# Editing a minibinder against CheW

The starting design was a 72-residue minibinder modelled against the bacterial chemotaxis protein CheW.

Target sequence: MTVPRIEAEDRDLVLFRSGDLLCGIDVARVQEINRNLDITVVHRAPDYVRGVLNLRGQLLTVIDLRRKLGMESVSIDSNMRVVVVRRDGVEVGLLVDQIVDIITADSLNTEPPPANVAGVGGIFFSAVYKMETALAAVLDLDRVLEK

Starting design: SLEKIEKLLEKIREFYEDEYEDVELELYEEDDKITATVYLDEDDDDYEEVEIKRFGGIVLGYLPDGSILIVP

Predicted structure:
């Protein structure tokens, strides 16, 4: 048994865009980033559900992150990706506009989210990471995946 | 670690086994670059290469189609 370290830790983030917003997700929550965009609309689903995607014989619910954050949905384009995350043993896809980078976010430049991030309610974020040229809003996946 | 690389190889295999029945993987390292060669048929003429990178404590597989497999 190892004793846990008690110190501030850097986090590895997948950075991506949703509209003009630069977002991050803790890499530990991400299973894969997939380019398959053949998403089938689900009748009677909430408007933040883009549809379902068949990945290797398993159906994956795909959340339209723009809609979840209160932005207008857009047509699928080839730069978009599906970020596959796991919550409580269930995989869900997040449709994002573009993958930007995978980085280490040091704790010294990480702050609590403000009440509002670029017009989006701060409750969707767990942190803001200050970069030299931009701010990245780190998603709170439990809030994003809430109905 | 070797355990995370093994998990990544399993994810790579699963990624391709949807379309191909007999996927074979070969791992090699050259000039500090790690590559998994994925053989998609019995002849070694049909293959793809997955670049494997370590990033802190995680292992990433960059697939030719632009997908990224992650072992956190």
């Amino acid at each position: 048994m190892t004793v846990p370290r008690i110190e501030a830790e850097d986090r590895d983030l997948v950075l991506f865009r949703s509209g003009d917003l630069l977002c991050g997700i803790d890499v530990a929550r991400v299973q894969e980033i997939n380019r398959n965009l053949d998403i089938t609309v689900v009748h009677r689903a909430p408007d933040y559900v883009r549809g379902v995607l068949n990945l290797r014989g398993q159906l994956l619910t795909v959340i339209d992150l723009r809609r979840k954050l209160g932005m207008e949905s857009v047509s699928i384009d080839s730069n978009m990706r599906v970020v596959v995350v796991r919550r409580d043993g269930v995989e869900v896809g997040l449709l994002v506009d573009q993958i930007v980078d995978i980085i280490t976010a040091d704790s010294l430049n990480t702050e609590p989210p403000p009440a509002n991030v670029a017009g989006v309610g701060g409750i969707f974020f767990s942190a803001v990471y200050k970069m030299e040229t931009a701010l990245a809003a780190v998603l709170d996946l439990d809030r994003v995946l809430e109905k | 670690s070797l355990e995370k690389i093994e998990k990544l190889l399993e994810k790579i295999r699963e990624f391709y086994e949807d379309e191909y029945e007999d996927v074979e993987l070969e791992l090699y390292e050259e000039d500090d670059k790690i590559t998994a060669t994925v053989y998609l048929d019995e002849d070694d003429d049909d293959y793809e290469e997955v670049e494997i990178k370590r990033f802190g404590g995680i292992v990433l597989g960059y697939l030719p189609d632009g997908s990224i497999l992650i072992v956190p």

The binder's fifth strand paired with the target, backbone to backbone, through binder I68 and I70. Binder F55 and L60 lay against target I102, and the binder's first helix brought F15 and D18 to target R56. All structures and binding outcomes here are predictions, with no experiment behind them.

## 1. L to F at position 69

Changing L to F at position 69 was predicted to make the binder bind worse. The ring met target E32 as leucine had, but neighbouring binder I70 lost its backbone hydrogen bond to target Q31. The added bulk may have disturbed the strand pairing.

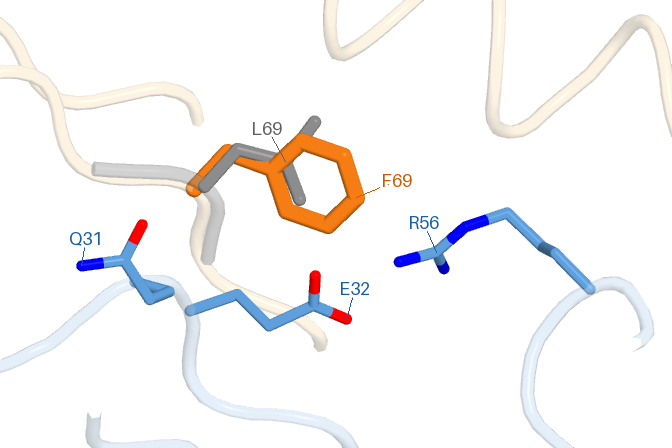
The L to F edit at position 69 near target Q31, E32 and R56, with the old side chain gray, the new one orange and target residues blue. Throughout, dashed lines are the polar contacts of just the one model drawn; the text follows the consensus of the predictions, so the two can differ.

## 2. F to Q at position 15, L to H at position 60

In this variant, predicted recognition of the target was far poorer than in the running best, and no reliable placement emerged. Polar side chains replaced hydrophobic ones that had touched target R56 and I102, so either edit could have been responsible.

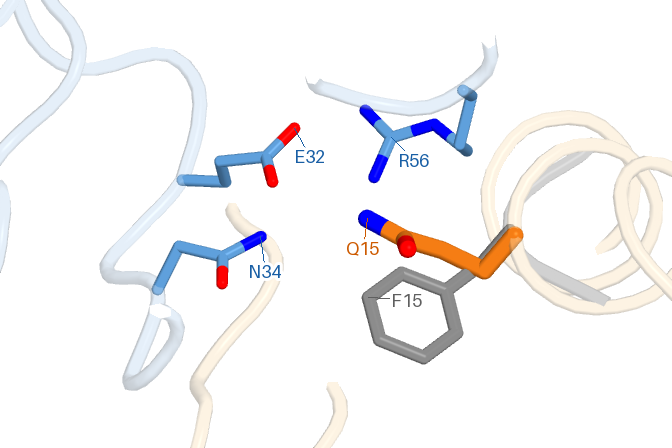
The F to Q edit at position 15, laid onto the earlier pose, near target E32, N34 and R56.

## 3. F to N at position 55, I to V at position 70

This variant was predicted to roughly preserve affinity, and was not kept. Asparagine only grazed target D12 and I102 to T104, where the ring had rested. Valine traded target I33 for Q31 and retained the backbone bond, suggesting that strand pairing mattered more than the ring.

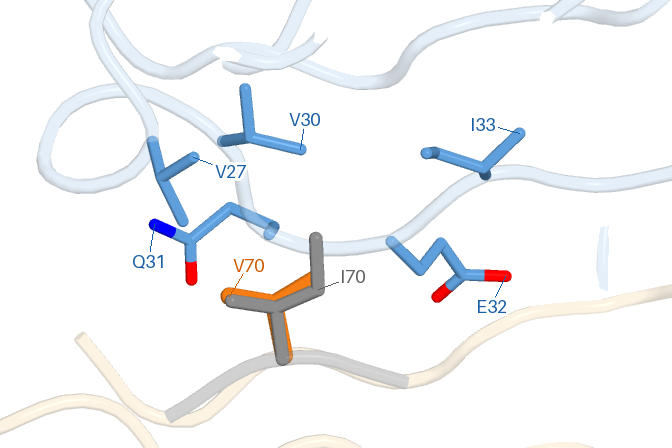
The I to V edit at position 70 near target V27 and V30 to I33.

## 4. S to P at position 67

As a variant of the running best, S to P at position 67 was a far weaker predicted binder, with no dependable pose. Serine had hydrogen-bonded to the backbone of target R35. Proline cannot donate such a bond and may also have distorted the fifth strand.

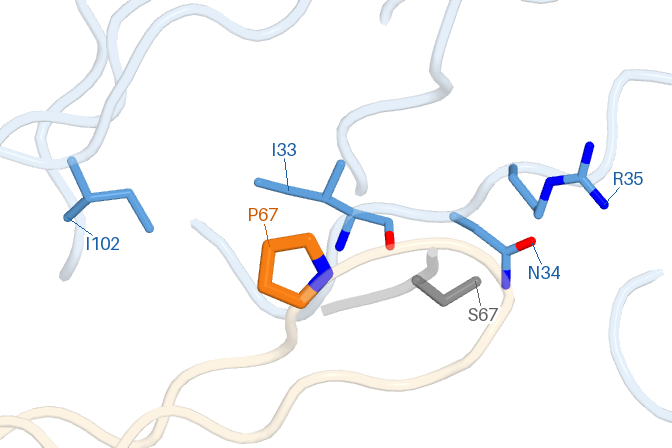
The S to P edit at position 67, laid onto the earlier pose, near target I33, N34, R35 and I102.

## 5. F to L at position 55, S to E at position 67

This variant's modelled binding fell far below the running best, and its position on the target was uncertain. Since asparagine had been tolerated at 55, suspicion fell on glutamate, which cannot donate serine's hydrogen bond, though neither edit was isolated.

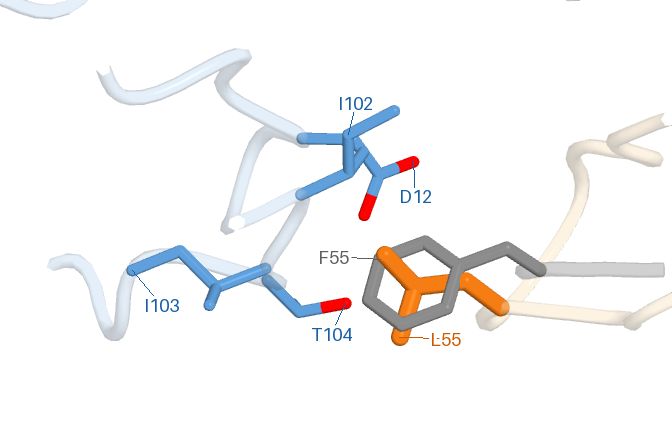
The F to L edit at position 55 near target D12, I102, I103 and T104.

## 6. D to G at position 65, S to K at position 67

These edits were predicted to make binding far worse, leaving no trustworthy pose. Both original residues had hydrogen-bonded to target R35. Glycine may have loosened the loop, or lysine's positive charge may have been unwelcome beside that arginine.

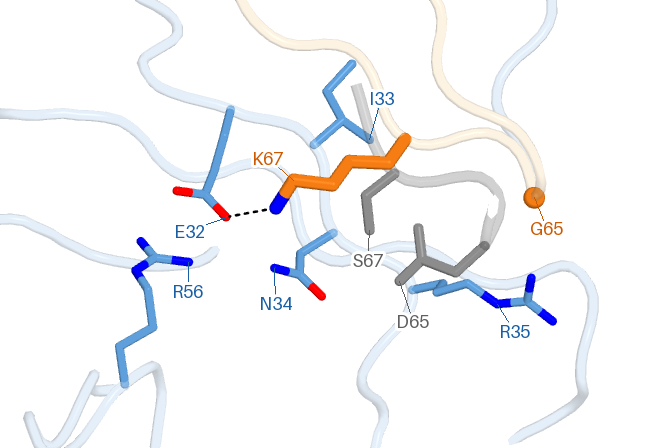
The D to G edit at position 65 and S to K edit at position 67 near target E32 to R35 and R56.

## 7. F to Y at position 15

With Y in place of F at position 15, computed recognition about equalled the running best, which stayed unchanged. Tyrosine kept an aromatic ring against target R56, a common partnership with arginine, and its hydroxyl added no evident contact.

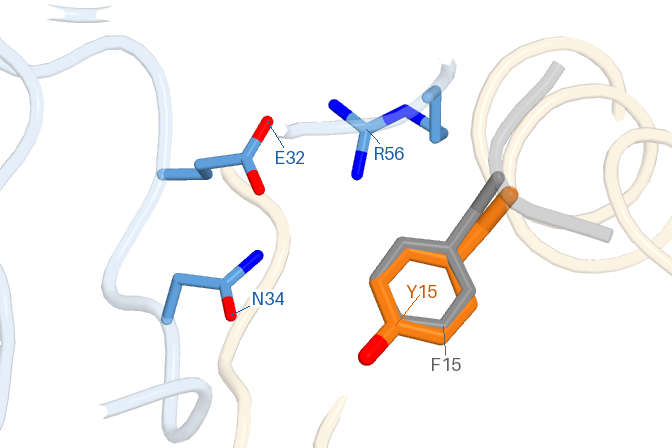
The F to Y edit at position 15 near target E32, N34 and R56.

## 8. F to M at position 55, S to N at position 67

This variant was predicted to enhance affinity and became the running best. Methionine lost target T104 but retained D12, I102 and I103, while binder I58 gained contact with target D12. Asparagine kept the bond to the target R35 backbone and also touched N34. A small, neutral donor apparently suited position 67, although the credit could not be divided.

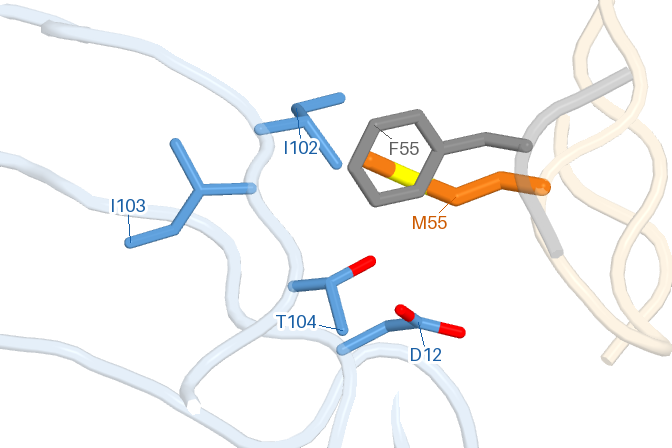
The F to M edit at position 55 near target D12, I102, I103 and T104.

## 9. F to L at position 15

Changing F to L at position 15 gave a far weaker predicted binder that could not be placed reliably. Leucine is hydrophobic but lacks a flat ring, so hydrophobicity alone seemed insufficient against target R56.

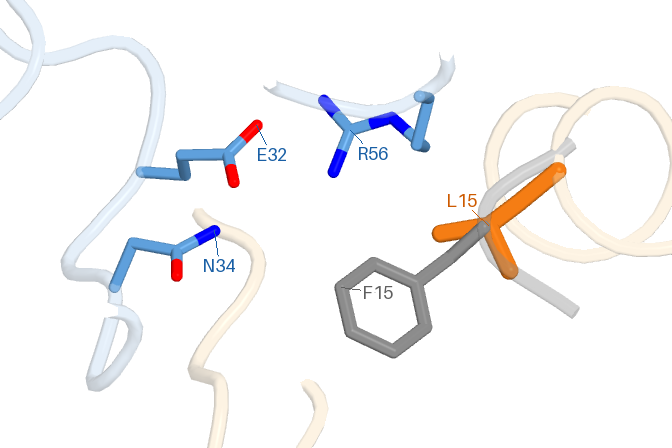
The F to L edit at position 15 near target E32, N34 and R56.

## 10. F to W at position 15

With W in place of F at position 15, modelled binding greatly underperformed the running best, and the pose was unresolved. Tryptophan is aromatic but larger, suggesting that the space beside target R56 suited only a single ring.

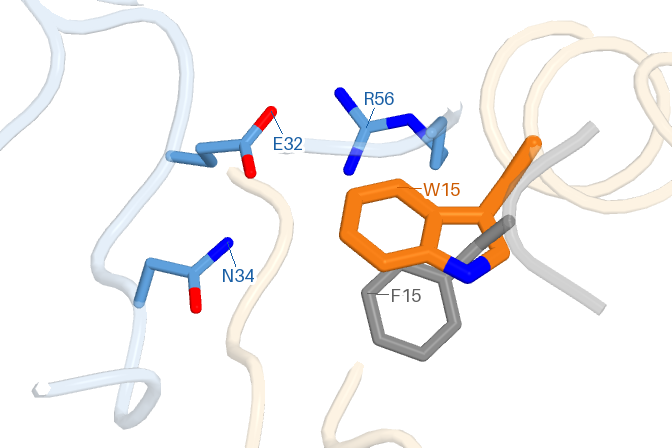
The F to W edit at position 15 near target E32, N34 and R56.

## 11. D to A at position 18

Changing D to A at position 18 was predicted to improve binding, and was carried forward. Alanine still touched target R56, with which aspartate had shown no salt bridge. Binder I70 gained contact with target Q31, while binder I58 lost target D12. The contacts did not clearly explain the gain, though alanine generally stabilizes helices better.

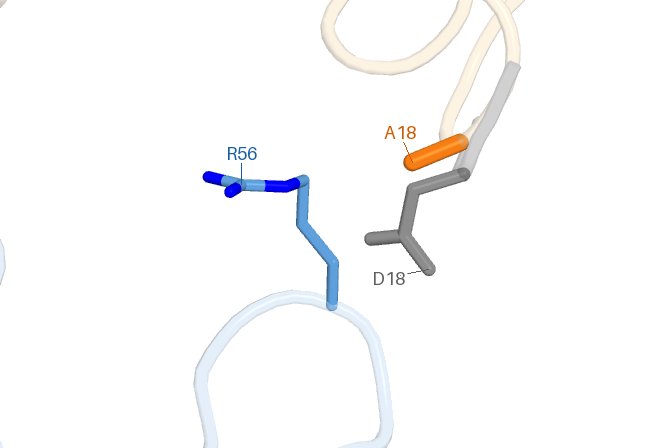
The D to A edit at position 18 beside target R56.

## 12. A to D at position 18, I to W at position 68

Predicted recognition was poorer in this variant than in the running best. Tryptophan retained the pairing with target I33 and also reached I99 and I102. Restoring aspartate undid the previous gain and could alone account for the decline, leaving tryptophan's effect unclear.

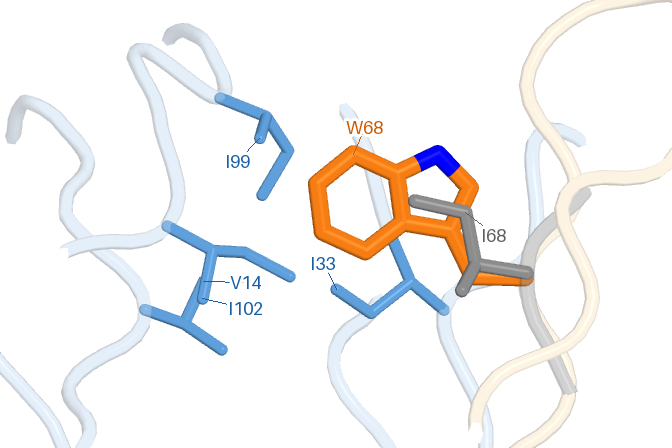
The I to W edit at position 68 near target V14, I33, I99 and I102.

## 13. I to N at position 58, P to N at position 72

This variant was predicted to enhance affinity greatly and became the running best. Binder P72 had merely rested against target A28 and Q31. Asparagine there hydrogen-bonded to Q31 and to the backbones of V27, A28 and V30, plausibly satisfying exposed polar groups around a short target helix. Binder N58 kept target V27 but lost A28, and binder G56 gained a backbone bond to target D12. Neither edit was tested alone.

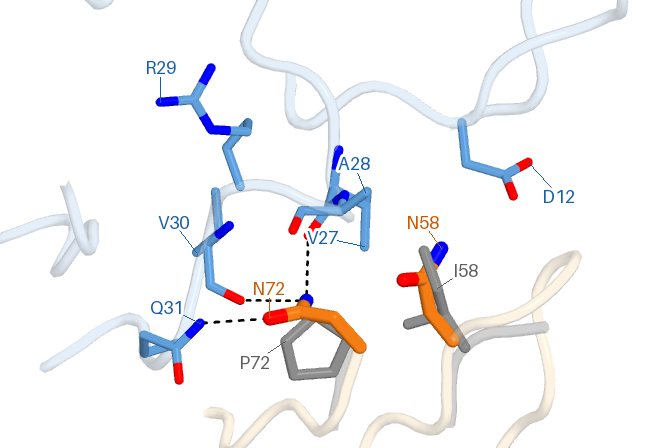
The I to N edit at position 58 and P to N edit at position 72 near target D12 and V27 to Q31.

## 14. K to R at position 11, L to M at position 69

This pair gave a weaker predicted binder than the running best. Arginine kept lysine's bond to the target Q31 backbone and added a salt bridge to E32, but methionine only brushed those residues. Binder A18 lost target R56, and binder G56 lost its bond to target D12. These losses may have outweighed the salt bridge.

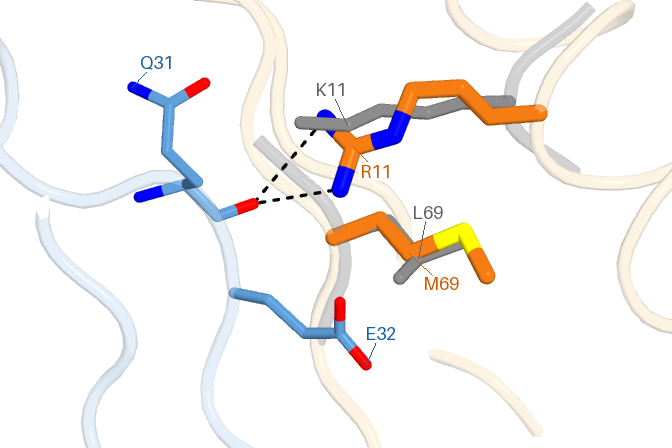
The K to R edit at position 11 and L to M edit at position 69 near target Q31 and E32.

## 15. L to F at position 69, I to L at position 70

This variant's computed binding underperformed the running best. Phenylalanine reached target R56 as well as E32, and leucine traded target V27 for E32. Binder A18 lost target R56, while binder G56 and N72 lost bonds to target D12 and A28, respectively. As in variant 1, a ring at 69 accompanied lost hydrogen bonding, suggesting crowding.

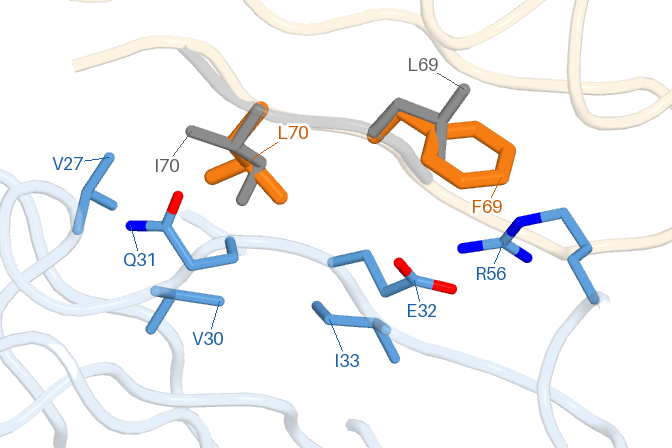
The L to F edit at position 69 and I to L edit at position 70 near target V27, V30 to I33 and R56.

## 16. G to Q at position 66, L to I at position 69

These edits were predicted to leave binding about the same, and were not kept. Glutamine reached target R81, and binder D65 moved its backbone bond from target R35 to R81. Isoleucine only skimmed target Q31 and E32, binder K11 lost its bond to target Q31, and binder F15 left target R56. Gains and losses seemingly balanced.

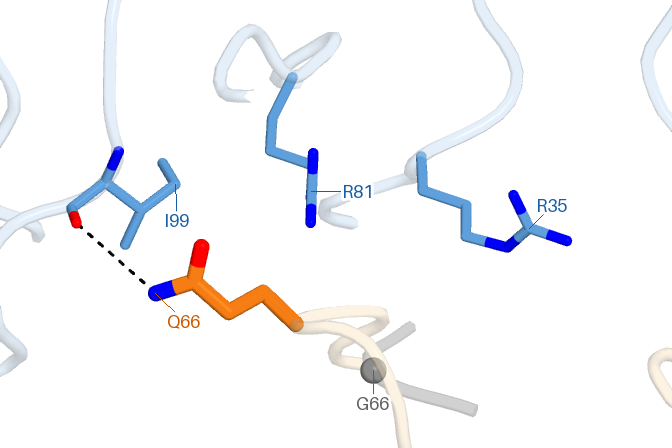
The G to Q edit at position 66 near target R35, R81 and I99.

## 17. R to D at position 54

With D in place of R at position 54, predicted recognition about matched the running best, which was retained. Neither residue consistently touched the target, probably explaining why the charge reversal mattered little. Hydrogen bonding to target D12 passed from binder G56 to binder N58.

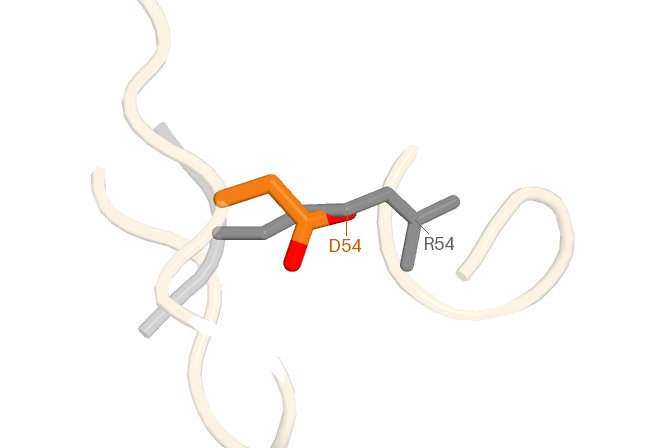
The R to D edit at position 54, with no target residue close enough to draw.

## What the predictions favor

The best design was variant 13, with a confidently modelled interface and far better predicted binding than the start. It carried D to A at position 18, F to M at 55, I to N at 58, S to N at 67 and P to N at 72.

Final design: SLEKIEKLLEKIREFYEAEYEDVELELYEEDDKITATVYLDEDDDDYEEVEIKRMGGNVLGYLPDGNILIVN

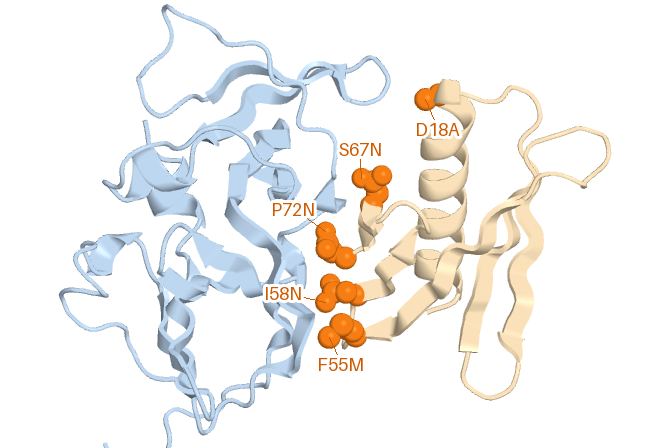
The final complex, with the target pale blue, the binder pale orange and side chains that differ from the start as orange spheres.

The predictions favored intact strand pairing of binder I68 and I70 with target I33 and Q31, flanked by neutral hydrogen-bonding side chains. These were serine or asparagine at 67, facing the target R35 backbone, and asparagine at 72, beside target V27 to Q31, introduced together with asparagine at 58. Against target R56, they favored phenylalanine or tyrosine at binder position 15 and alanine over aspartate at 18. Binder M55 and L60 covered target I102, though position 55 did not require a ring.

The edits to avoid were leucine or tryptophan at 15, proline at 67 and phenylalanine at 69. Charged residues at 67 also looked unfavorable, but were tried only alongside other edits.